# Fitting a minibinder to prefoldin subunit beta

An exposed strand edge offers backbone hydrogen bonds, while the helices beside it mix greasy side chains with charged glutamates. How can one small protein suit both surfaces? That is the problem at this site on the target, prefoldin subunit beta from Candidatus Verstraetearchaeota. All structures and binding effects here are computed rather than measured.

Target sequence: MSEQIPPQIQNQLVRFQEQQEQYKALLLRKQQFEVEAREVEKALQECTNLPDDAVIYKSVGMLLFRSEKAKVVAELTEKKEELELRIKTIEKQEQRLKQQLEELRKIIMEQVGMSGAGPASGS

Starting 68-residue binder: QLILVFPADPGGPRYEITFIRRDRRPGEPLIDYVIVEAASEEEAARVGAAVARALRMREYYMIIRRLD

Predicted starting complex, target first:
């Protein structure tokens, strides 16, 4: 098997596989942020439905302080916006890796075709 | 759905405590719920703080709602 594959093509196949693993890891990270974003949205909905005089405490170190609905909603909203920004960043990276994988795939297929198509044109 | 009940005052008023984690670790849920039977809201809050400590929550919001 490996004796039939030129070393140059074999190296490119290893690179392709490595980039595929990076792409899969990026998708998993994106899914984790998307789950977190849905959890934050659910918490926001629950908090928005609370009465304005709801009993809320905030933990600071070992101490509990009385808090209020508006502060909880503001903090969750800020977290939601942070997660949305992280997801957008990952989507840009995902698109770049996807393009790199497609380009590498084309290079590999061209090299395989050249080995079976005879003399190289243009070189 | 398993709900943990902490009977600080058995047969007394029941309070639903909703925790919202502020410094959650991977795999921890953002929201957690417990039921506390307590004589007062203040006792329910103290029990809630003890529960949070046992669950290793360091930073959180605690929302207390009387059920009955």
């Amino acid at each position: 098997m490996s004796e039939q594959i030129p070393p140059q093509i074999q190296n490119q196949l290893v690179r392709f596989q490595e980039q595929q693993e990076q792409y899969k890891a990026l998708l998993l990270r994106k899914q984790q942020f998307e789950v977190e974003a849905r959890e934050v949205e659910k918490a926001l909905q629950e908090c928005t439905n609370l009465p304005d005089d709801a009993v809320i405490y905030k933990s600071v170190g070992m101490l509990l302080f009385r808090s209020e609905k508006a502060k909880v909603v503001a903090e969750l909203t800020e977290k939601k916006e942070e997660l949305e920004l992280r997801i957008k960043t990952i989507e840009k990276q995902e698109q770049r890796l996807k393009q790199q994988l497609e380009e590498l795939r084309k290079i590999i297929m061209e090299q395989v075709g050249m080995s079976g198509a005879g003399p190289a044109s243009g070189s | 759905q398993l709900i943990l009940v902490f009977p600080a005052d058995p047969g007394g008023p029941r309070y639903e405590i909703t925790f919202i984690r502020r410094d959650r670790r991977p795999g921890e849920p953002l929201i957690d719920y417990v039921i506390v039977e307590a004589a007062s809201e203040e006792e329910a809050a103290r029990v809630g703080a003890a529960v949070a400590r046992a669950l290793r929550m360091r930073e959180y919001y605690m929302i207390i709602r009387r059920l009955d």

Each candidate is made from the working design, the best so far, and compared with it. Substitutions carry forward only when a candidate improves on it. Residues belong to the binder unless assigned to the target.

## The paired strand and its surroundings

Problem: With valine in place of both Ala49 and Ile64, how does affinity compare with the starting design's?

Solution: Predicted affinity matches it closely. Helix position 49 only grazes target Leu64 either way. On the fourth strand, which pairs with the target's strand, Val64 keeps the backbone hydrogen bond to target Val55 and still rests against target Val55 and Tyr57.

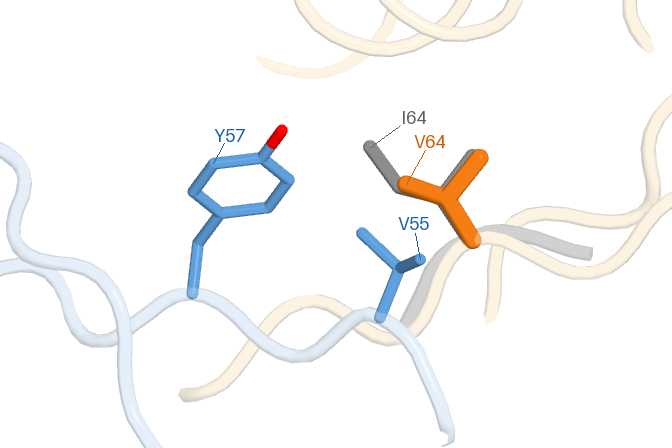
Valine in place of Ile64 beside target Val55 and Tyr57, with the old side chain gray, the new one orange and target residues blue. The close-ups each come from a single predicted structure, whose polar contacts are dashed; the discussion ignores those that don't recur across predictions.

Problem: Are lysine in place of Tyr60 and glutamine in place of Tyr61 likely to make the binder stickier?

Solution: No, it is predicted to be far less sticky. On the paired strand, Tyr60 lies against target Ser59 and Leu64, while Tyr61 meets target Lys58 and Val72 and hydrogen-bonds to target Glu75. Losing both rings plausibly removes important packing, but the candidate cannot be placed reliably, so its contacts are unknown.

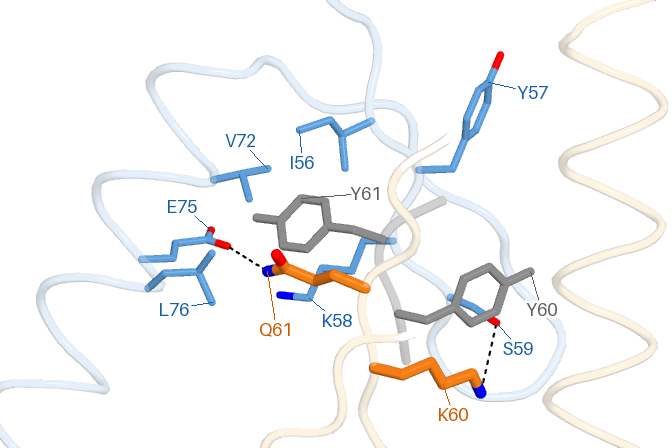
Lysine in place of Tyr60 and glutamine in place of Tyr61, with target Lys58, Ser59, Val72 and Glu75.

Problem: Do asparagine in place of Arg24 and methionine in place of Ile63 enhance binding?

Solution: No, they reduce predicted binding. Loop residue Arg24 forms salt bridges with target Glu36 and Glu39, whereas the shorter, neutral asparagine finds no lasting partner. Met63 keeps the strand's contacts with target Leu50 and Ile56 and adds target Cys47, so the loop seems the likelier source of the loss.

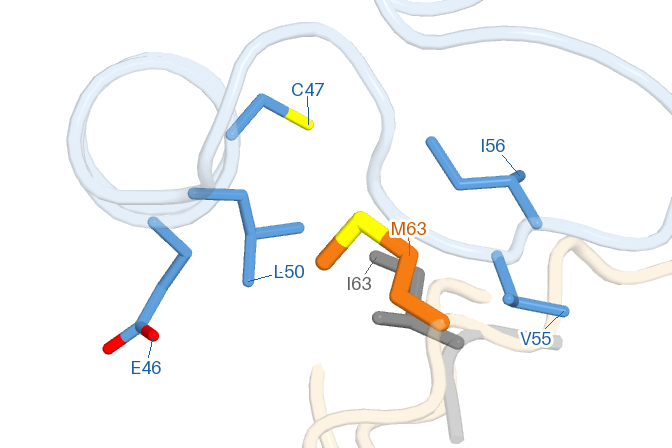
Methionine in place of Ile63, near target Cys47, Leu50 and Ile56.

Problem: Do phenylalanine in place of Tyr60 and valine in place of Ile64 make a weaker binder?

Solution: Not weaker, just about equivalent in the prediction. Both retain their backbone pairing and packing partners. Phe60 covers target Ser59 and Leu64 as tyrosine does, suggesting that the hydroxyl is dispensable.

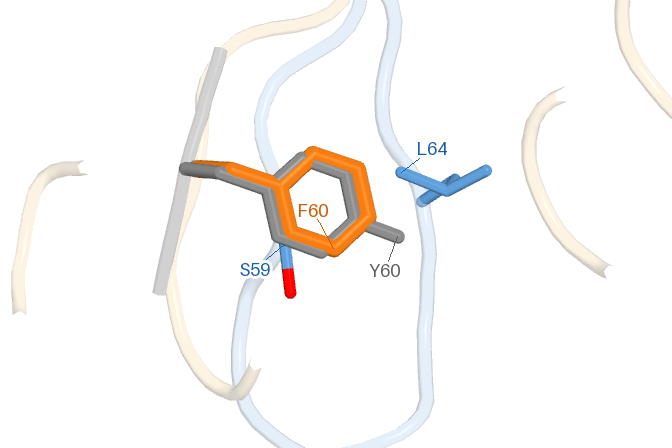
Phenylalanine in place of Tyr60, beside target Ser59 and Leu64.

Problem: What happens to affinity with lysine in place of Tyr61 and isoleucine in place of Met62?

Solution: Predicted affinity falls steeply, and no trustworthy bound arrangement emerges. The candidate gives up the ring that meets target Lys58, Val72 and Glu75, along with the flexible chain lying on target Tyr57 and Leu64. Losing Tyr61 again accompanies a collapse, although its effect is not isolated.

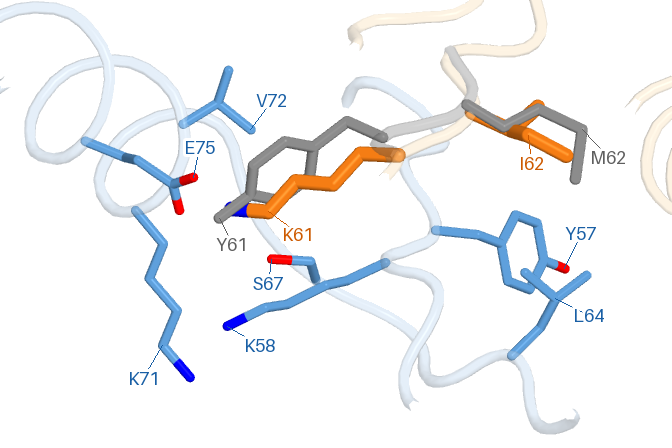
Lysine in place of Tyr61 and isoleucine in place of Met62, overlaid on the earlier design's pose near target Tyr57, Lys58, Leu64, Val72 and Glu75.

## Along the target's acidic helix

Problem: How does a candidate with methionine in place of Ile31 and arginine in place of Tyr33 compare with the working design?

Solution: It is predicted to outperform it, and both substitutions carry forward. On the third strand, Met31 keeps isoleucine's contact with target Ala43 and also reaches target Glu46. Arg33 turns a hydrogen bond to that glutamate into a salt bridge. Longer reach, complementary charge or both may account for the gain.

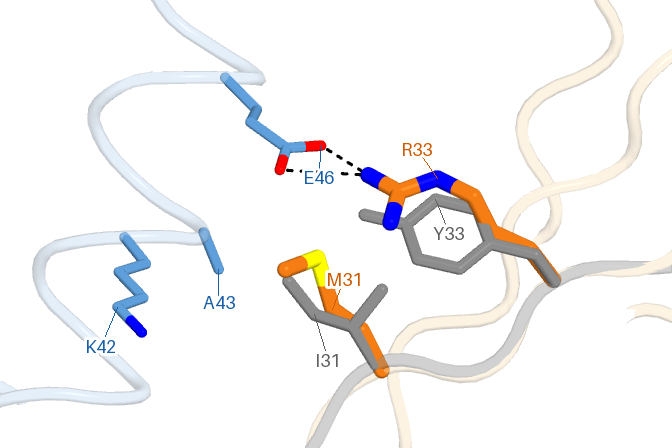
Methionine in place of Ile31 and arginine in place of Tyr33, beside target Lys42, Ala43 and Glu46.

Problem: Are tyrosine in place of Arg24 and methionine in place of Leu30 likely to make the binder stickier?

Solution: Yes, it is predicted to be stickier, and both loop substitutions join the working design. Tyr24 gives up the salt bridges but lies against target Glu36 and Glu39, whose carbon stems offer a surface for packing. Met30 keeps leucine's contacts with target Glu39 and Val40 and adds a hydrogen bond involving backbone to that glutamate. Pro26 also settles against target Gln32, so the whole loop may fit better.

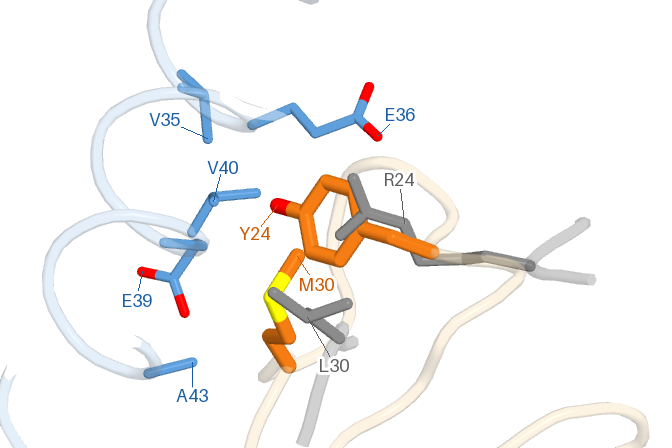
Tyrosine in place of Arg24 and methionine in place of Leu30, near target Glu36, Glu39 and Val40.

Problem: Do proline in place of Met30 and leucine in place of Met62 enhance binding?

Solution: No, they greatly reduce predicted binding. Pro30 still touches target Glu39 but loses the hydrogen bond and the contact with target Val40. Proline restricts the backbone and lacks an amide hydrogen, which may suit this loop poorly. Leu62 stays paired with target Tyr57 but no longer reaches target Leu64.

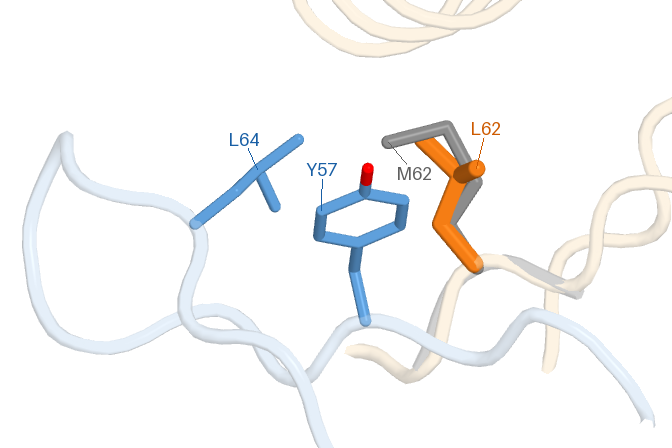
Leucine in place of Met62, beside target Tyr57 and Leu64.

## Around the target's strand

Problem: Do glutamine in place of Arg22 and leucine in place of Ile64 make a weaker binder?

Solution: Yes, a weaker binder is predicted. Loop residue Arg22 sits near the like charge of target Lys58, yet also leans on it and hydrogen-bonds to the backbone of target Ser59. Gln22 exchanges these contacts for a hydrogen bond to target Glu75. Since position 64 keeps its partners, relieving the repulsion may cost more than it returns.

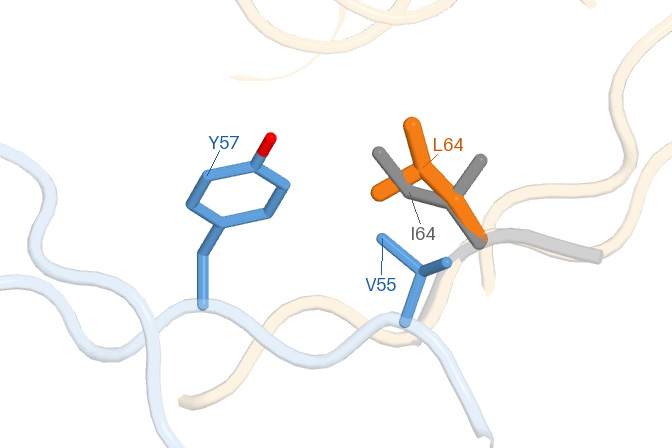
Leucine in place of Ile64, beside target Val55 and Tyr57.

Problem: How does affinity change with glutamine in place of both Glu41 and Ala45?

Solution: Predicted affinity holds steady. On the binder's helix, Gln41 still touches target Val55 but drops the hydrogen bond to target Tyr57. Gln45 keeps contact with that tyrosine and reaches target Leu64, which Met62 releases. The gains and losses may cancel.

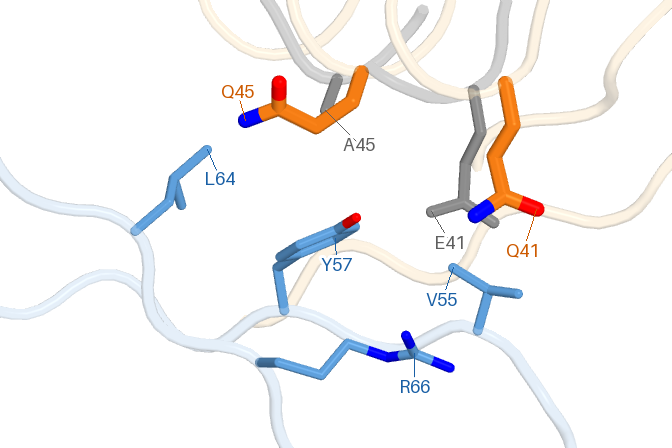
Glutamine in place of Glu41 and Ala45, near target Val55, Tyr57, Leu64 and Arg66.

Problem: With tyrosine in place of Arg33 and leucine in place of Ala45, how does affinity compare with the working design's?

Solution: Computed affinity is a close match. Leu45 meets target Tyr57 as alanine does, while Tyr33 merely brushes target Glu46. The lost salt bridge therefore seems dispensable, at least in this combination.

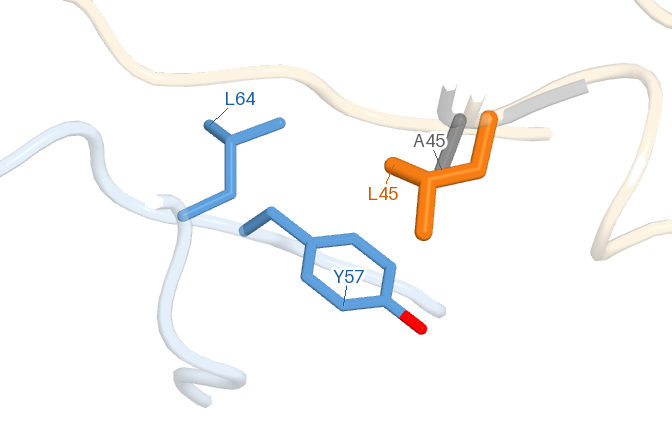
Leucine in place of Ala45, beside target Tyr57 and Leu64.

Problem: Are glutamine in place of Glu41 and leucine in place of Ala45 likely to make the binder stickier?

Solution: No, binding is expected to stay about the same. Both helix positions keep their packing on target Val55 and Tyr57, though position 41 loses its hydrogen bond. The bulkier leucine finds no new partner.

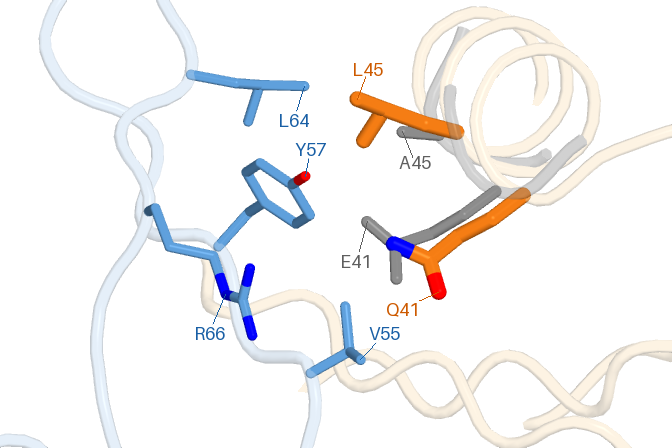
Glutamine in place of Glu41 and leucine in place of Ala45, near target Val55, Tyr57, Leu64 and Arg66.

## The binder's loops and sheet

Problem: Do arginine in place of Tyr24 and glutamate in place of Met30 enhance binding?

Solution: No, modelled binding drops sharply. Arg24 touches target Glu36 without recovering its earlier salt bridges. Glu30 gains a salt bridge to target Lys79 but loses the hydrogen bond to target Glu39 while remaining pressed against it. A negative charge beside this acidic helix is a plausible liability.

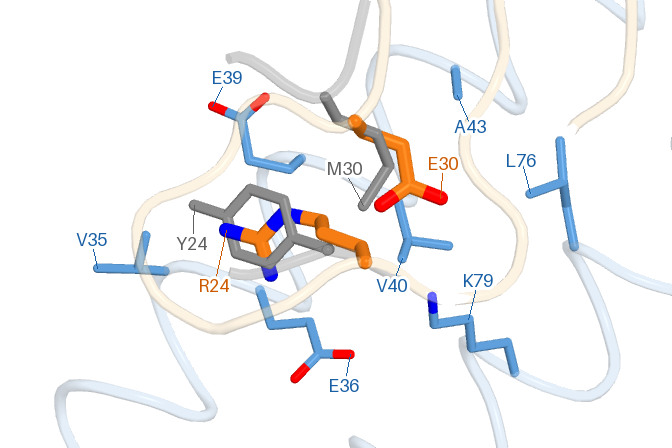
Arginine in place of Tyr24 and glutamate in place of Met30, near target Glu36, Glu39, Val40 and Lys79.

Problem: Do tyrosine in place of Arg33 and phenylalanine in place of Met62 make a weaker binder?

Solution: Yes, a far weaker one is predicted. Tyr33 trades the salt bridge with target Glu46 for a hydrogen bond, and Phe62 still meets target Tyr57 and Leu64. These contacts do not explain so large a loss. Because Tyr33 is tolerated alongside Leu45, suspicion falls on the rigid ring at position 62.

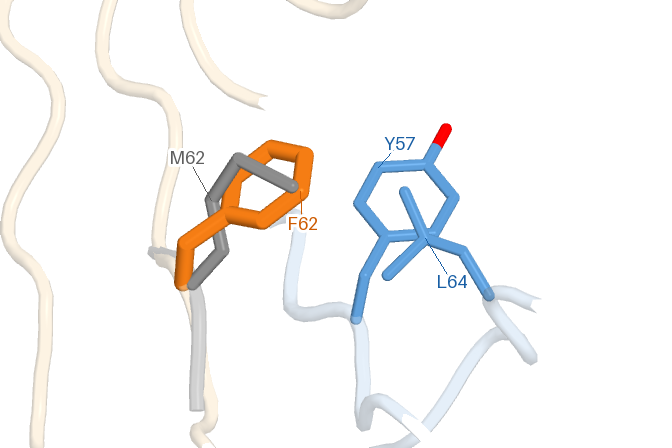
Phenylalanine in place of Met62, beside target Tyr57 and Leu64.

Problem: What change in affinity follows from phenylalanine in place of Arg58 and leucine in place of Met62?

Solution: Predicted affinity holds steady. Loop position 58 keeps its backbone hydrogen bond to target Ser59. Leu62 again loses target Leu64, while binder Arg53 gains contact with the target's own Met62. Tolerance of leucine here points toward proline as the trouble in the earlier Pro30 candidate.

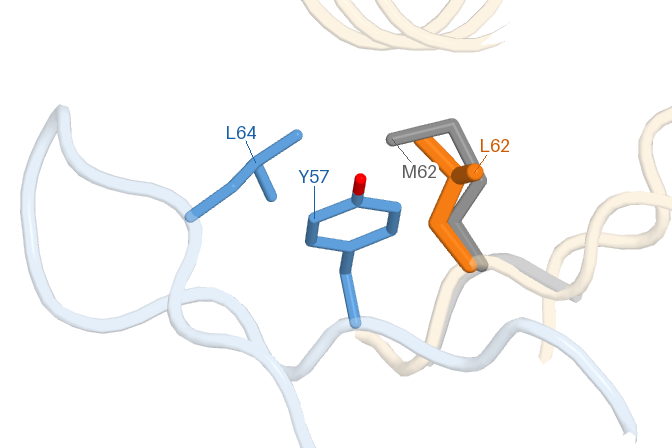
Leucine in place of binder Met62, beside target Tyr57 and Leu64.

Problem: How does a candidate with isoleucine in place of Met31 and phenylalanine in place of Tyr60 compare with the working design?

Solution: The two match closely in predicted affinity. Ile31 keeps target Lys42 and Ala43 but lets go of target Glu46, and Phe60 preserves tyrosine's contacts. Met31 and Arg33 help as a pair, yet each can be reverted in some combination without clear cost.

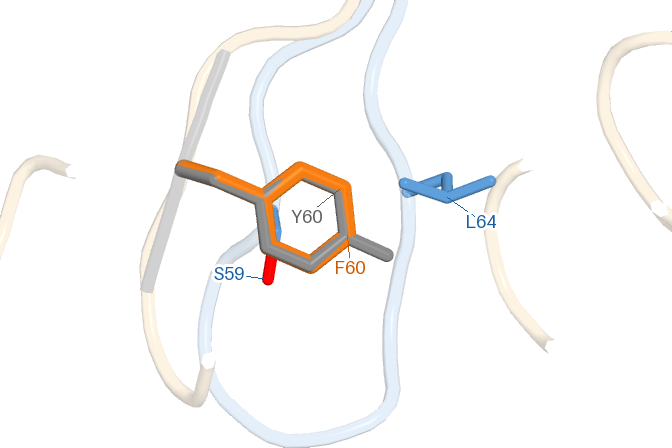
Phenylalanine in place of Tyr60, beside target Ser59 and Leu64.

Problem: Are arginine in place of Tyr60 and tyrosine in place of Met62 likely to make the binder stickier?

Solution: No, it is predicted to be much less sticky. Backbone pairing survives, but Arg60 loses the ring's packing against target Ser59 and Leu64. Tyr62 keeps methionine's partners and adds target Ser59, while Ile20, Tyr24 and Pro26 lose contacts along the acidic helix. Removing one ring, adding the other or both may disturb how the binder sits.

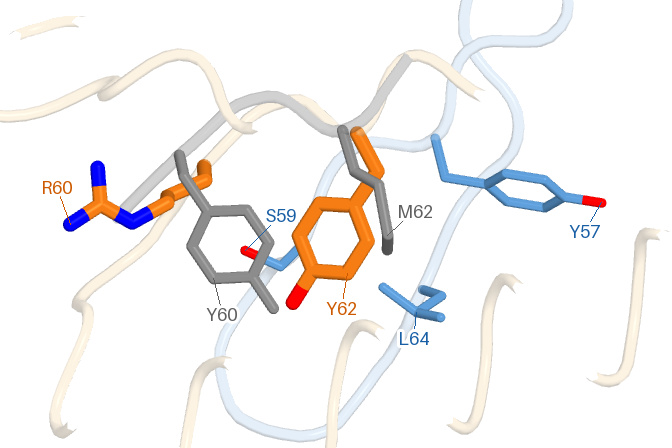
Arginine in place of Tyr60 and tyrosine in place of Met62, near target Tyr57, Ser59 and Leu64.

## The whole interface

The best design carries tyrosine in place of Arg24, methionine in place of both Leu30 and Ile31, and arginine in place of Tyr33. It is predicted to bind far better than the start, with a confidently modelled interface.

Final sequence: QLILVFPADPGGPRYEITFIRRDYRPGEPMMDRVIVEAASEEEAARVGAAVARALRMREYYMIIRRLD

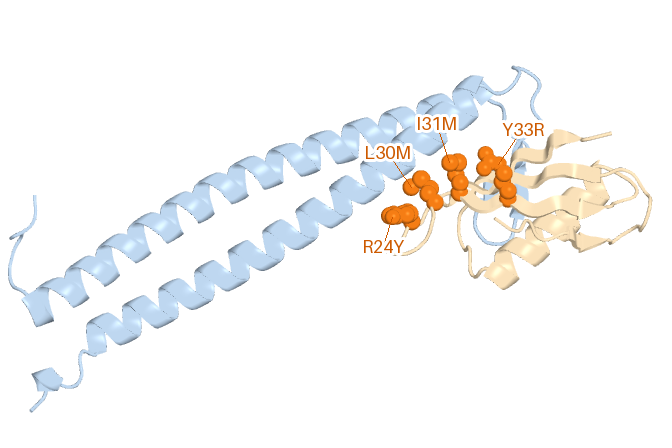
The final complex, with the target pale blue, the binder pale orange and side chains that differ from the start as orange spheres.

The predictions favor a binder strand, positions 60 to 64, whose backbone pairs with target Val55, Tyr57 and Ser59. Since substitutions come in pairs, individual preferences remain inferences: tyrosine or phenylalanine at 60, tyrosine at 61, and methionine or perhaps leucine at 62. Isoleucine serves at 63, and isoleucine or valine at 64.

The predicted gains lie along the target's acidic helix, where Tyr24 and Met30 cover target Glu36, Glu39 and Val40, and Met31 and Arg33 meet target Glu46. Arg22 appears worth keeping despite its like-charged neighbor, whereas the substitutions tried on the binder's helix bring no clear benefit.

The predictions argue against proline or glutamate at 30, aromatic rings at 62, and flexible polar or charged side chains in place of the rings at 60 and 61.